The target is a bacterial lumazine-binding protein.

Target sequence: MSTDPRFSEIVAALGLYFDGLYHSDTEKLGQLFHPQAIYACGTEGSLTHMTMDAYLPMVAKRPSPASRDEPRSDRILSIEFAGPVTAFARAECAIGPKRFTDLLSFIRLDGRWRLIAKVFHFDLEAQAA

Starting minibinder sequence: SLAELMAYLNGFVVSPDGRVYIEIPDGANQYNLDQEDLEKASPELKKAIEEMAKFKKEVKKAIQEGDEKAEELAEEFVERFEELAELIEKEAKQ

Backbone model:
Amino acid sequence: MSTDPRFSEIVAALGLYFDGLYHSDTEKLGQLFHPQAIYACGTEGSLTHMTMDAYLPMVAKRPSPASRDEPRSDRILSIEFAGPVTAFARAECAIGPKRFTDLLSFIRLDGRWRLIAKVFHFDLEAQAA
Amino acid sequence: SLAELMAYLNGFVVSPDGRVYIEIPDGANQYNLDQEDLEKASPELKKAIEEMAKFKKEVKKAIQEGDEKAEELAEEFVERFEELAELIEKEAKQ
């Protein structure tokens, strides 16, 4: 029996990521993000950078997409591996009118995949019904 | 709190194509202004939006650099954000 569990493990981690964002579930996100993870975006023409000590509490303070009954549009675009403990994924999701394209780097530490970098672009779309 | 300040920063966005999104952290009010909306806005509102965009960059830089004034600037951002929201709401009623 020969299977590669890395793919299904990353898919599961991305599921935690999407559900964590949709529900603003910072316990779930905190289990996934490494404490030293990078959050970075340049879409607005200047750097937005946060540590997890800033990012996770901010997520907890905003209204969740679930509280607004927003439709889900989560997508996994690709998953790539570099050896047994390093992965990279492209994903899409939305929060309100912000449509995110996330470039997500994972490392496997202590038997678990941890999200170590979230670098992303977003577009603002007209409010959809 | 820091979380509240960061939520306000995240709630004012100017996209590369010039669209402006403004979300009050309580979630009750949000404004999504396209270029046509901005062209119709009063000179006062246009100026306030431009000044907010510049100020957001200043606040973000101060936070990133650990500037001793960062907390003061972030608190001022919240005040200006609330004033901007009031101005938008006022013009929307006209």
């Amino acid at each position: 029996m020969s299977t590669d569990p890395r793919f299904s493990e990353i898919v599961a981690a991305l599921g935690l990521y999407f559900d964590g964002l949709y529900h603003s579930d910072t316990e779930k996100l905190g289990q996934l993000f490494h404490p030293q993870a990078i959050y970075a975006c340049g879409t607005e023409g200047s750097l937005t950078h946060m540590t997890m000590d800033a990012y996770l509490p901010m997520v907890a303070k905003r209204p969740s997409p679930a509280s607004r009954d927003e439709p889900r549009s989560d997508r996994i675009l690709s998953i790539e591996f570099a050896g047994p403990v390093t992965a990279f994924a492209r994903a899409e999701c939305a929060i309100g009118p912000k449509r995110f394209t996330d470039l997500l780097s994972f490392i496997r530490l202590d038997g678990r995949w941890r999200l170590i970098a979230k670098v992303f672009h977003f577009d603002l779309e007209a409010q959809a019904a | 709190s820091l979380a509240e300040l960061m939520a306000y920063l995240n709630g004012f966005v100017v996209s590369p194509d010039g669209r402006v999104y403004i979300e009050i952290p309580d979630g009750a009010n949000q404004y999504n202004l396209d270029q046509e909306d901005l062209e119709k806005a009063s000179p006062e509102l246009k100026k306030a939006i431009e000044e907010m965009a510049k100020f957001k960059k200043e606040v973000k830089k101060a936070i990133q650099e650990g500037d001793e004034k960062a907390e003061e600037l972030a608190e001022e951002f919240v005040e200006r954000f609330e004033e901007l929201a009031e101005l938008i709401e006022k013009e929307a009623k006209q």

Every structure and every effect on binding described here comes from computation, not from experiment.

I'm tempted to drop the binder mutation K57->E from the panel. Would that mean missing a better predicted binder?

Result: No, it is predicted to bind about as well as the incumbent, the best design so far, which here is the starting sequence. K57, in the binder's third helix, only grazes target E44 and S46. Glutamate adds a hydrogen bond to S46 but puts a negative charge near E44, and the two effects may cancel. K57 stays.

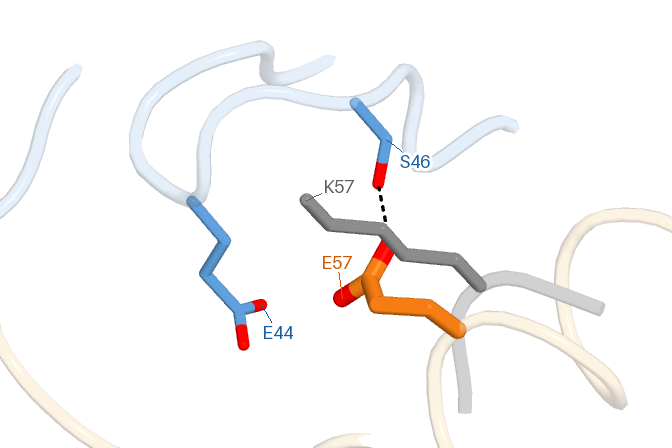
K57->E near target E44 and S46, with the old side chain gray, the new one orange and target residues blue. Each close-up shows one of several predicted models, with close polar atoms joined by dashes; the text goes by what most predictions agree on, which may be fewer bonds.

Could K56->I weaken the modelled interaction with the target?

Result: Yes, it likely weakens it. K56, in the same helix, forms a salt bridge with target E44, which isoleucine cannot do. The mutant has no reliable modelled pose, so blaming the lost charge pair is an inference. K56 stays.

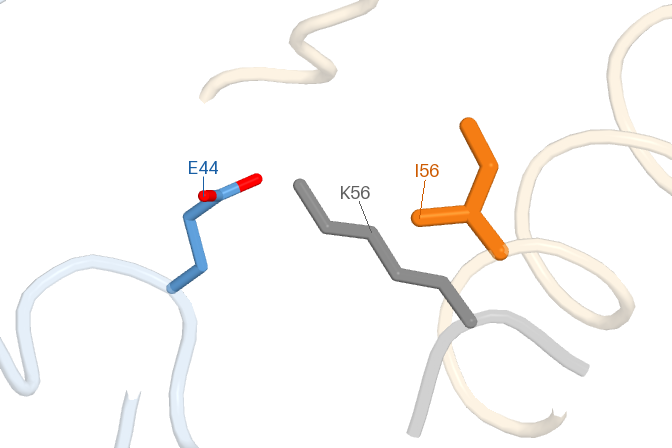
K56->I beside target E44.

In which direction does Q64->S shift predicted affinity?

Result: Neither; affinity is likely unchanged. Q64, farther along the third helix, rests against target L47, which the shorter serine hardly reaches. Binder K60 meanwhile gains a salt bridge with target E44. Either that compensates or the L47 contact matters little. The incumbent stands.

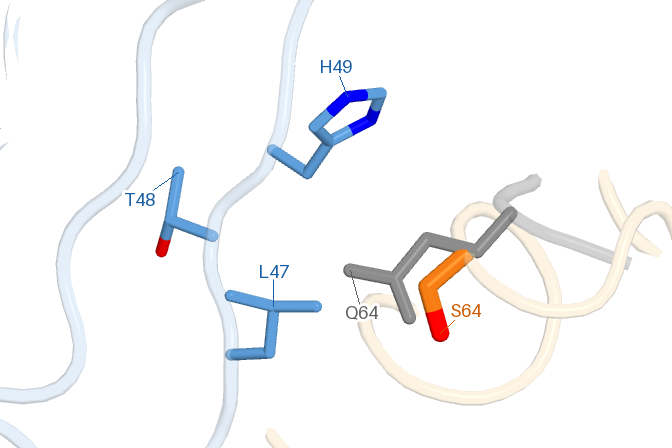
Q64->S beside target L47, T48 and H49.

I only have budget for mutants predicted to improve binding. Does V13->S qualify?

Result: It qualifies; predicted binding goes up. V13, in the binder's first strand, lies against target E44, F122 and L124. Serine keeps the F122 contact and hydrogen-bonds to target K98, while binder Y21 loses its contact with that lysine. Next door, binder V14 gains a backbone hydrogen bond to target E44.

A small polar side chain probably suits this spot between charged residues, and may let the strand settle closer. This mutant becomes the incumbent.

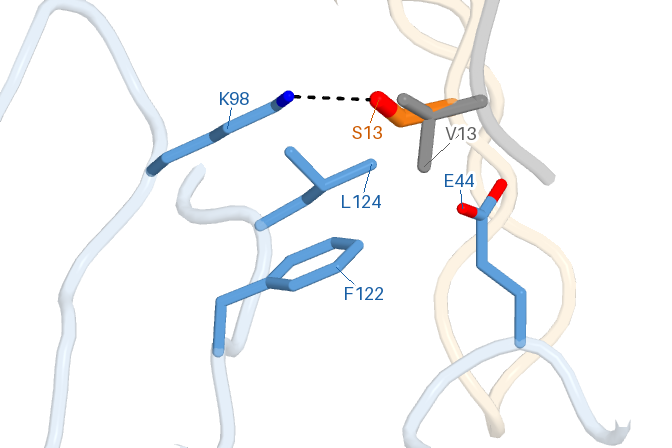
V13->S among target E44, K98, F122 and L124.

Is S15->F an upgrade over the incumbent for predicted binding?

Result: No, it is predicted to be a large downgrade. S15, also in the first strand, sits against target L124. An aromatic ring can make a good partner for leucine, but this mutant yields no trustworthy pose, perhaps because there is too little room. S15 stays.

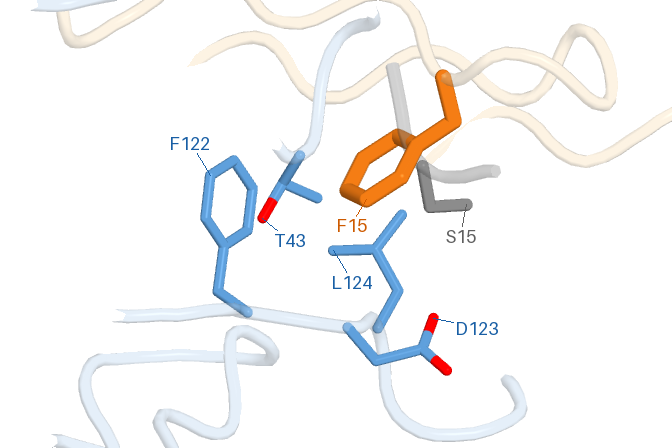
S15->F near target T43, F122, D123 and L124.

Would leaving out F12->D mean missing a better predicted binder?

Result: No, drop it; predicted binding declines sharply. F12, in the first strand, only brushes target E44, and the mutant cannot be placed with confidence. So slight a contact does not explain the loss. Aspartate may repel E44, or removing a hydrophobic side chain may unsettle the binder's own fold. F12 stays.

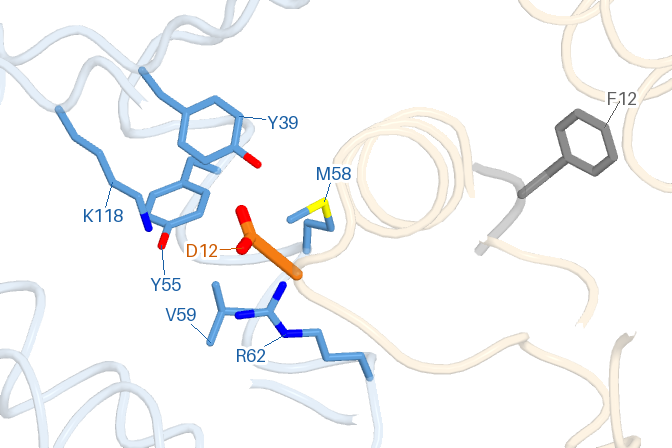
F12->D laid onto the earlier design's pose, with target Y39, Y55, M58, V59, R62 and K118.

Could K60->E loosen the binder's predicted grip?

Result: Unlikely; it should stay similar. K60, in the third helix, hydrogen-bonds to target S46 and T48. Glutamate gives up S46 but still bonds to T48 and lies against it. Hydroxyl groups can both donate and accept hydrogen bonds, which may be why either charge is tolerated. The incumbent stands.

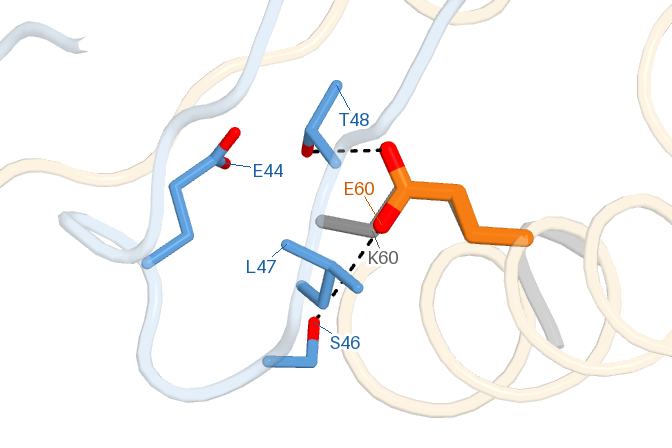
K60->E near target E44, S46, L47 and T48.

Which way does S15->K move predicted affinity?

Result: Downward; affinity likely drops a long way. Where serine touches target L124, lysine also reaches T43 and F122 and forms a salt bridge with D123. Binder R19 gains a hydrogen bond to the target's L124 backbone but loses A126, and binder P16 loses target T43.

The new contacts look attractive, yet both lysine and phenylalanine fare badly here. Position 15 probably needs to be small for its neighbors to sit properly. S15 stays.

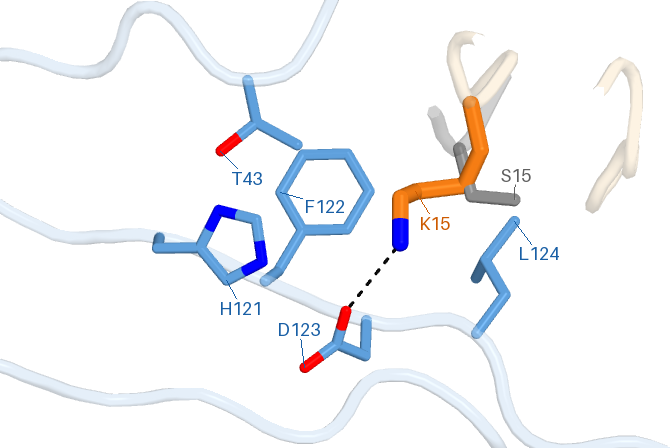
S15->K among target T43, H121, F122, D123 and L124.

With a budget only for predicted improvements, does F12->M make the cut?

Result: It doesn't; predicted binding is flat. Methionine, like phenylalanine, scarcely meets target E44, and elsewhere binder K60 gains a salt bridge with that glutamate. Since methionine is tolerated and aspartate is not, position 12 seems to need hydrophobic character more than a ring. The incumbent stands.

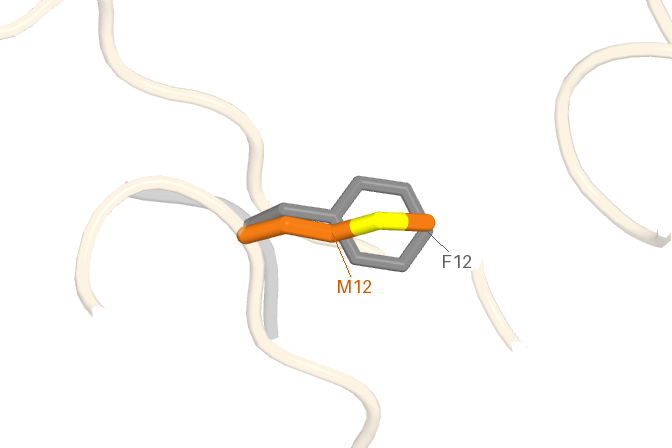
F12->M, with no target residue close enough to be drawn.

Is N32->D a step up from the incumbent in predicted binding?

Result: No, it is predicted to be a large step down. N32, in the binder's third strand, hydrogen-bonds to the backbone of target E125. Aspartate loses that bond and only skims E125 and A126, although binder S13 gains contact with target L124. The shape hardly changes, so the likely problem is a negative charge beside E125 with no bond to offset it. N32 stays.

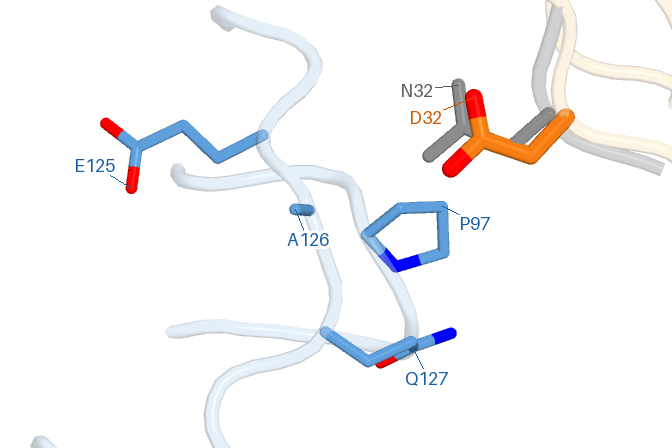
N32->D near target P97, E125, A126 and Q127.

I'm inclined to skip E23->G. Would I miss a better predicted binder?

Result: No, skip it; predicted binding falls steeply. E23, in the second strand, forms a salt bridge with target R68, whereas glycine makes no lasting target contact. Binder Y21 regains target K98, apparently too little to compensate. The lost charge pair is a likely cause, and glycine may also loosen the strand. E23 stays.

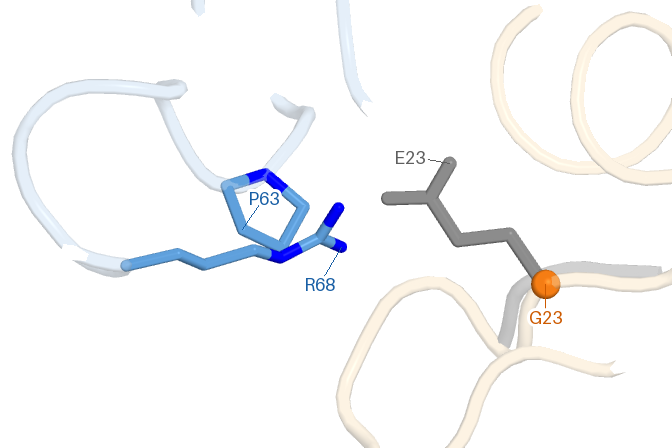
E23->G near target P63 and R68.

Could E23->F weaken the modelled interaction?

Result: Yes, it likely weakens it greatly. Phenylalanine restores bulk and generally suits strands, but it cannot form the salt bridge with target R68, and no dependable pose emerges. Both replacements remove the negative charge, which suggests that the charge is what matters. E23 stays.

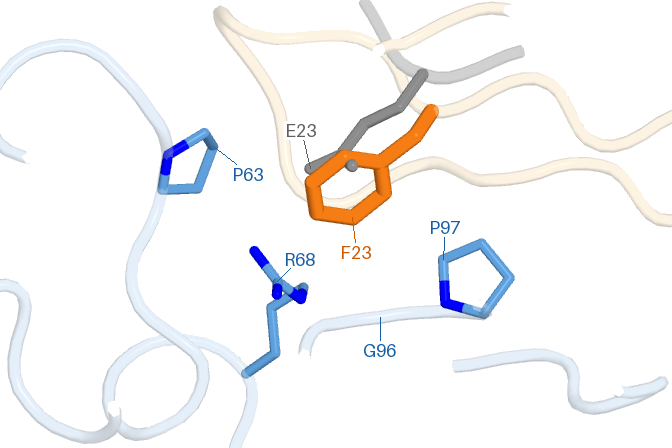
E23->F near target P63, R68, G96 and P97.

In which direction does Y21->A shift predicted affinity?

Result: Neither; affinity is likely about the same. Y21, in the second strand, lies against target P97 and L124, and alanine still touches both. Around it, binder N10 gains a hydrogen bond to target K98, binder S13 meets L124 and binder E23 meets P97. These adjustments may make up for the missing ring. The incumbent stands.

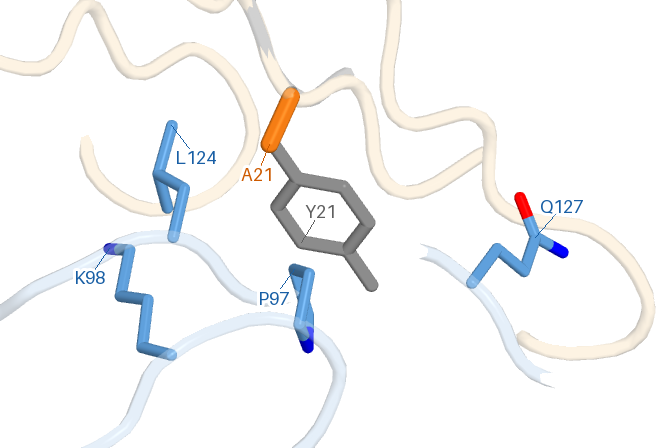
Y21->A among target P97, K98, L124 and Q127.

If I can only afford predicted gains, does P25->W qualify?

Result: It doesn't; predicted binding goes down. P25, in a binder loop, lightly touches target K61 and P63. Tryptophan presses against K61 and R62, binder E4 also reaches K61, and binder K60 pairs with target E44. The added contacts don't explain the decline; perhaps the loop depends on proline's rigidity. P25 stays.

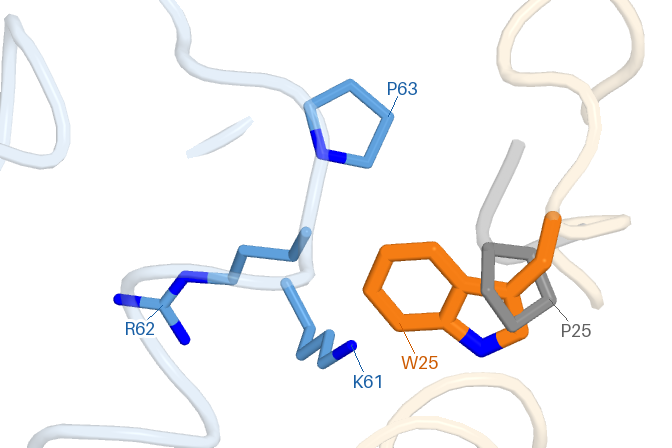
P25->W beside target K61, R62 and P63.

Is N32->F an upgrade over the incumbent for predicted binding?

Result: Yes, it is a predicted upgrade. Phenylalanine trades the hydrogen bond to the target's E125 backbone for contact with P97, L124, E125 and A126. Binder R19 loses target A126 but bonds to the L124 backbone, and binder Y21 regains target K98.

The ring probably benefits from covering a largely nonpolar patch. Aspartate loses the same hydrogen bond, but brings charge and none of this coverage. N32->F joins V13->S in the new incumbent.

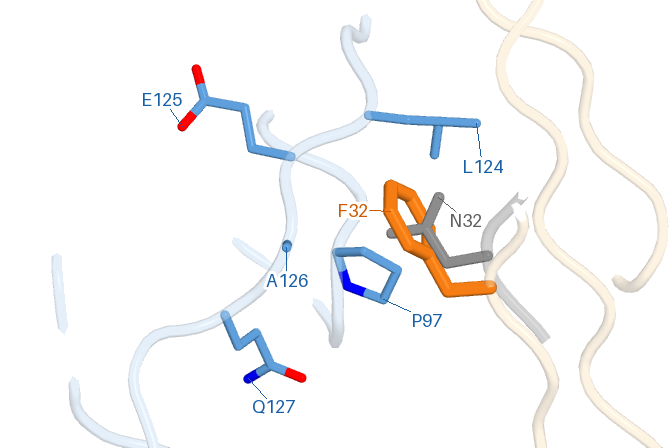
N32->F among target P97, L124, E125, A126 and Q127.

Would cutting Q64->M from the panel cost me a better predicted binder?

Result: No, it is expected to bind about the same. In the current incumbent, Q64 rests on target L47 and hydrogen-bonds to its backbone. Methionine gives up the bond but touches both L47 and H49. With serine also tolerated earlier, this position appears undemanding. Q64 stays.

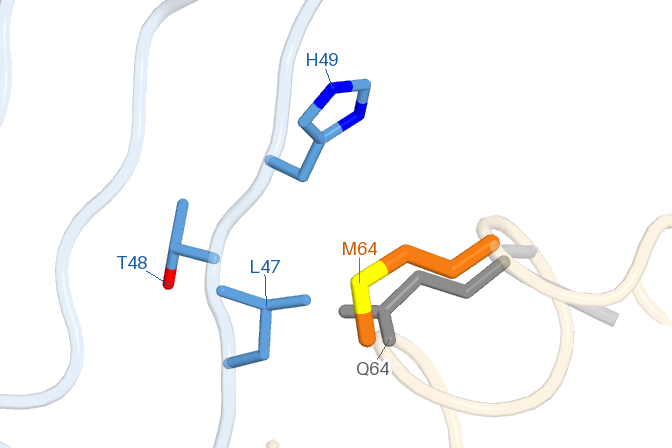
Q64->M beside target L47, T48 and H49.

Could R19->K weaken the predicted interaction?

Result: Unlikely; it should strengthen it. At this second-strand position, both arginine and lysine lie against target L124 and hydrogen-bond to its backbone. Elsewhere, binder P16 gains contact with target H121, and binder N10 loses a backbone hydrogen bond to target K98. The contacts give no clear reason for the gain, though the slimmer lysine may let the nearby loop fit better. R19->K is carried into the new incumbent.

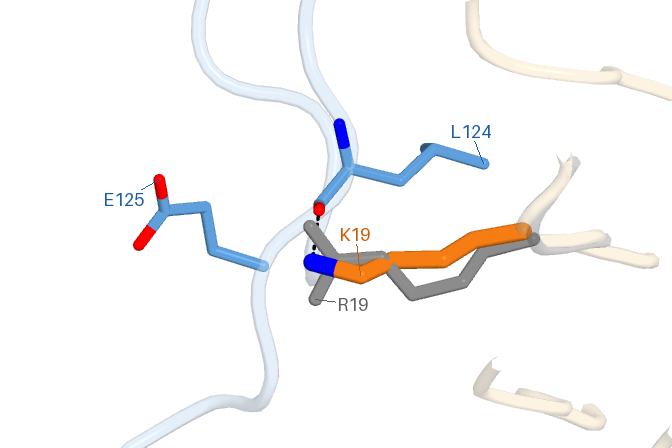
R19->K beside target L124 and E125.

Which way does V20->Y move predicted affinity?

Result: Neither way; affinity is likely unchanged. In the second strand, valine and tyrosine alike only graze target L124, although binder V14 gains some contact with target E44. The extra bulk seems to find little target surface to use. V20 stays.

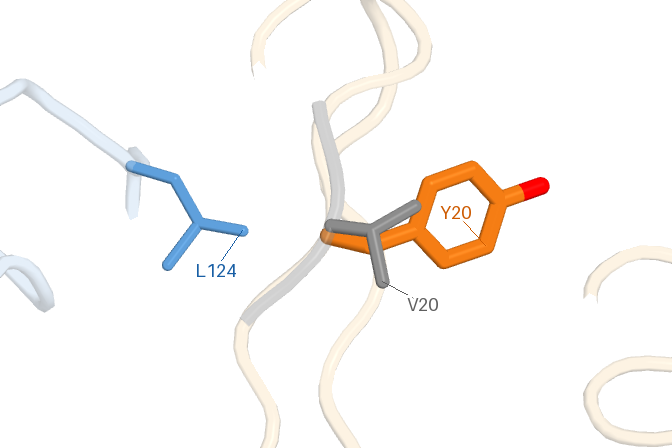
V20->Y near target L124.

The best design overall carries V13->S, N32->F and R19->K. It is predicted to bind far better than the starting design, and its interface is modelled with confidence.

Final sequence: SLAELMAYLNGFSVSPDGKVYIEIPDGANQYFLDQEDLEKASPELKKAIEEMAKFKKEVKKAIQEGDEKAEELAEEFVERFEELAELIEKEAKQ

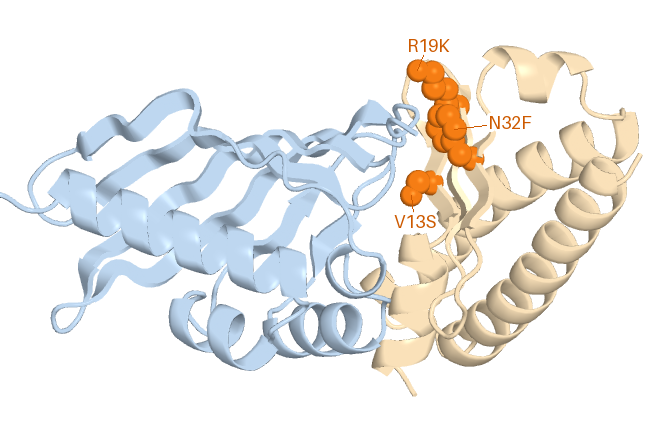
The whole final complex, with the target pale blue, the binder pale orange and the side chains that differ from the start as orange spheres.

For this target, the predictions favor binder strands gathered around target L124. They prefer serine at binder position 13, bonding to target K98, and a small residue at 15. Lysine suits position 19, against L124, and an aromatic ring suits 32, over target P97 and L124 to A126. Two salt bridges appear worth keeping: binder E23 with target R68, and binder K56 with target E44. Position 12 seems to need a hydrophobic side chain, and position 25 does better with proline than with tryptophan.

Binder A3, M6 and N10 also carry the modelled interface, covering target M50, P57, M58 and K61, but their preferences are untested. Binder positions 20, 21, 57, 60 and 64 tolerate the replacements tried. The predictions argue against bulk at 15, aspartate at 12 or 32, and removing the charge at 23 or 56.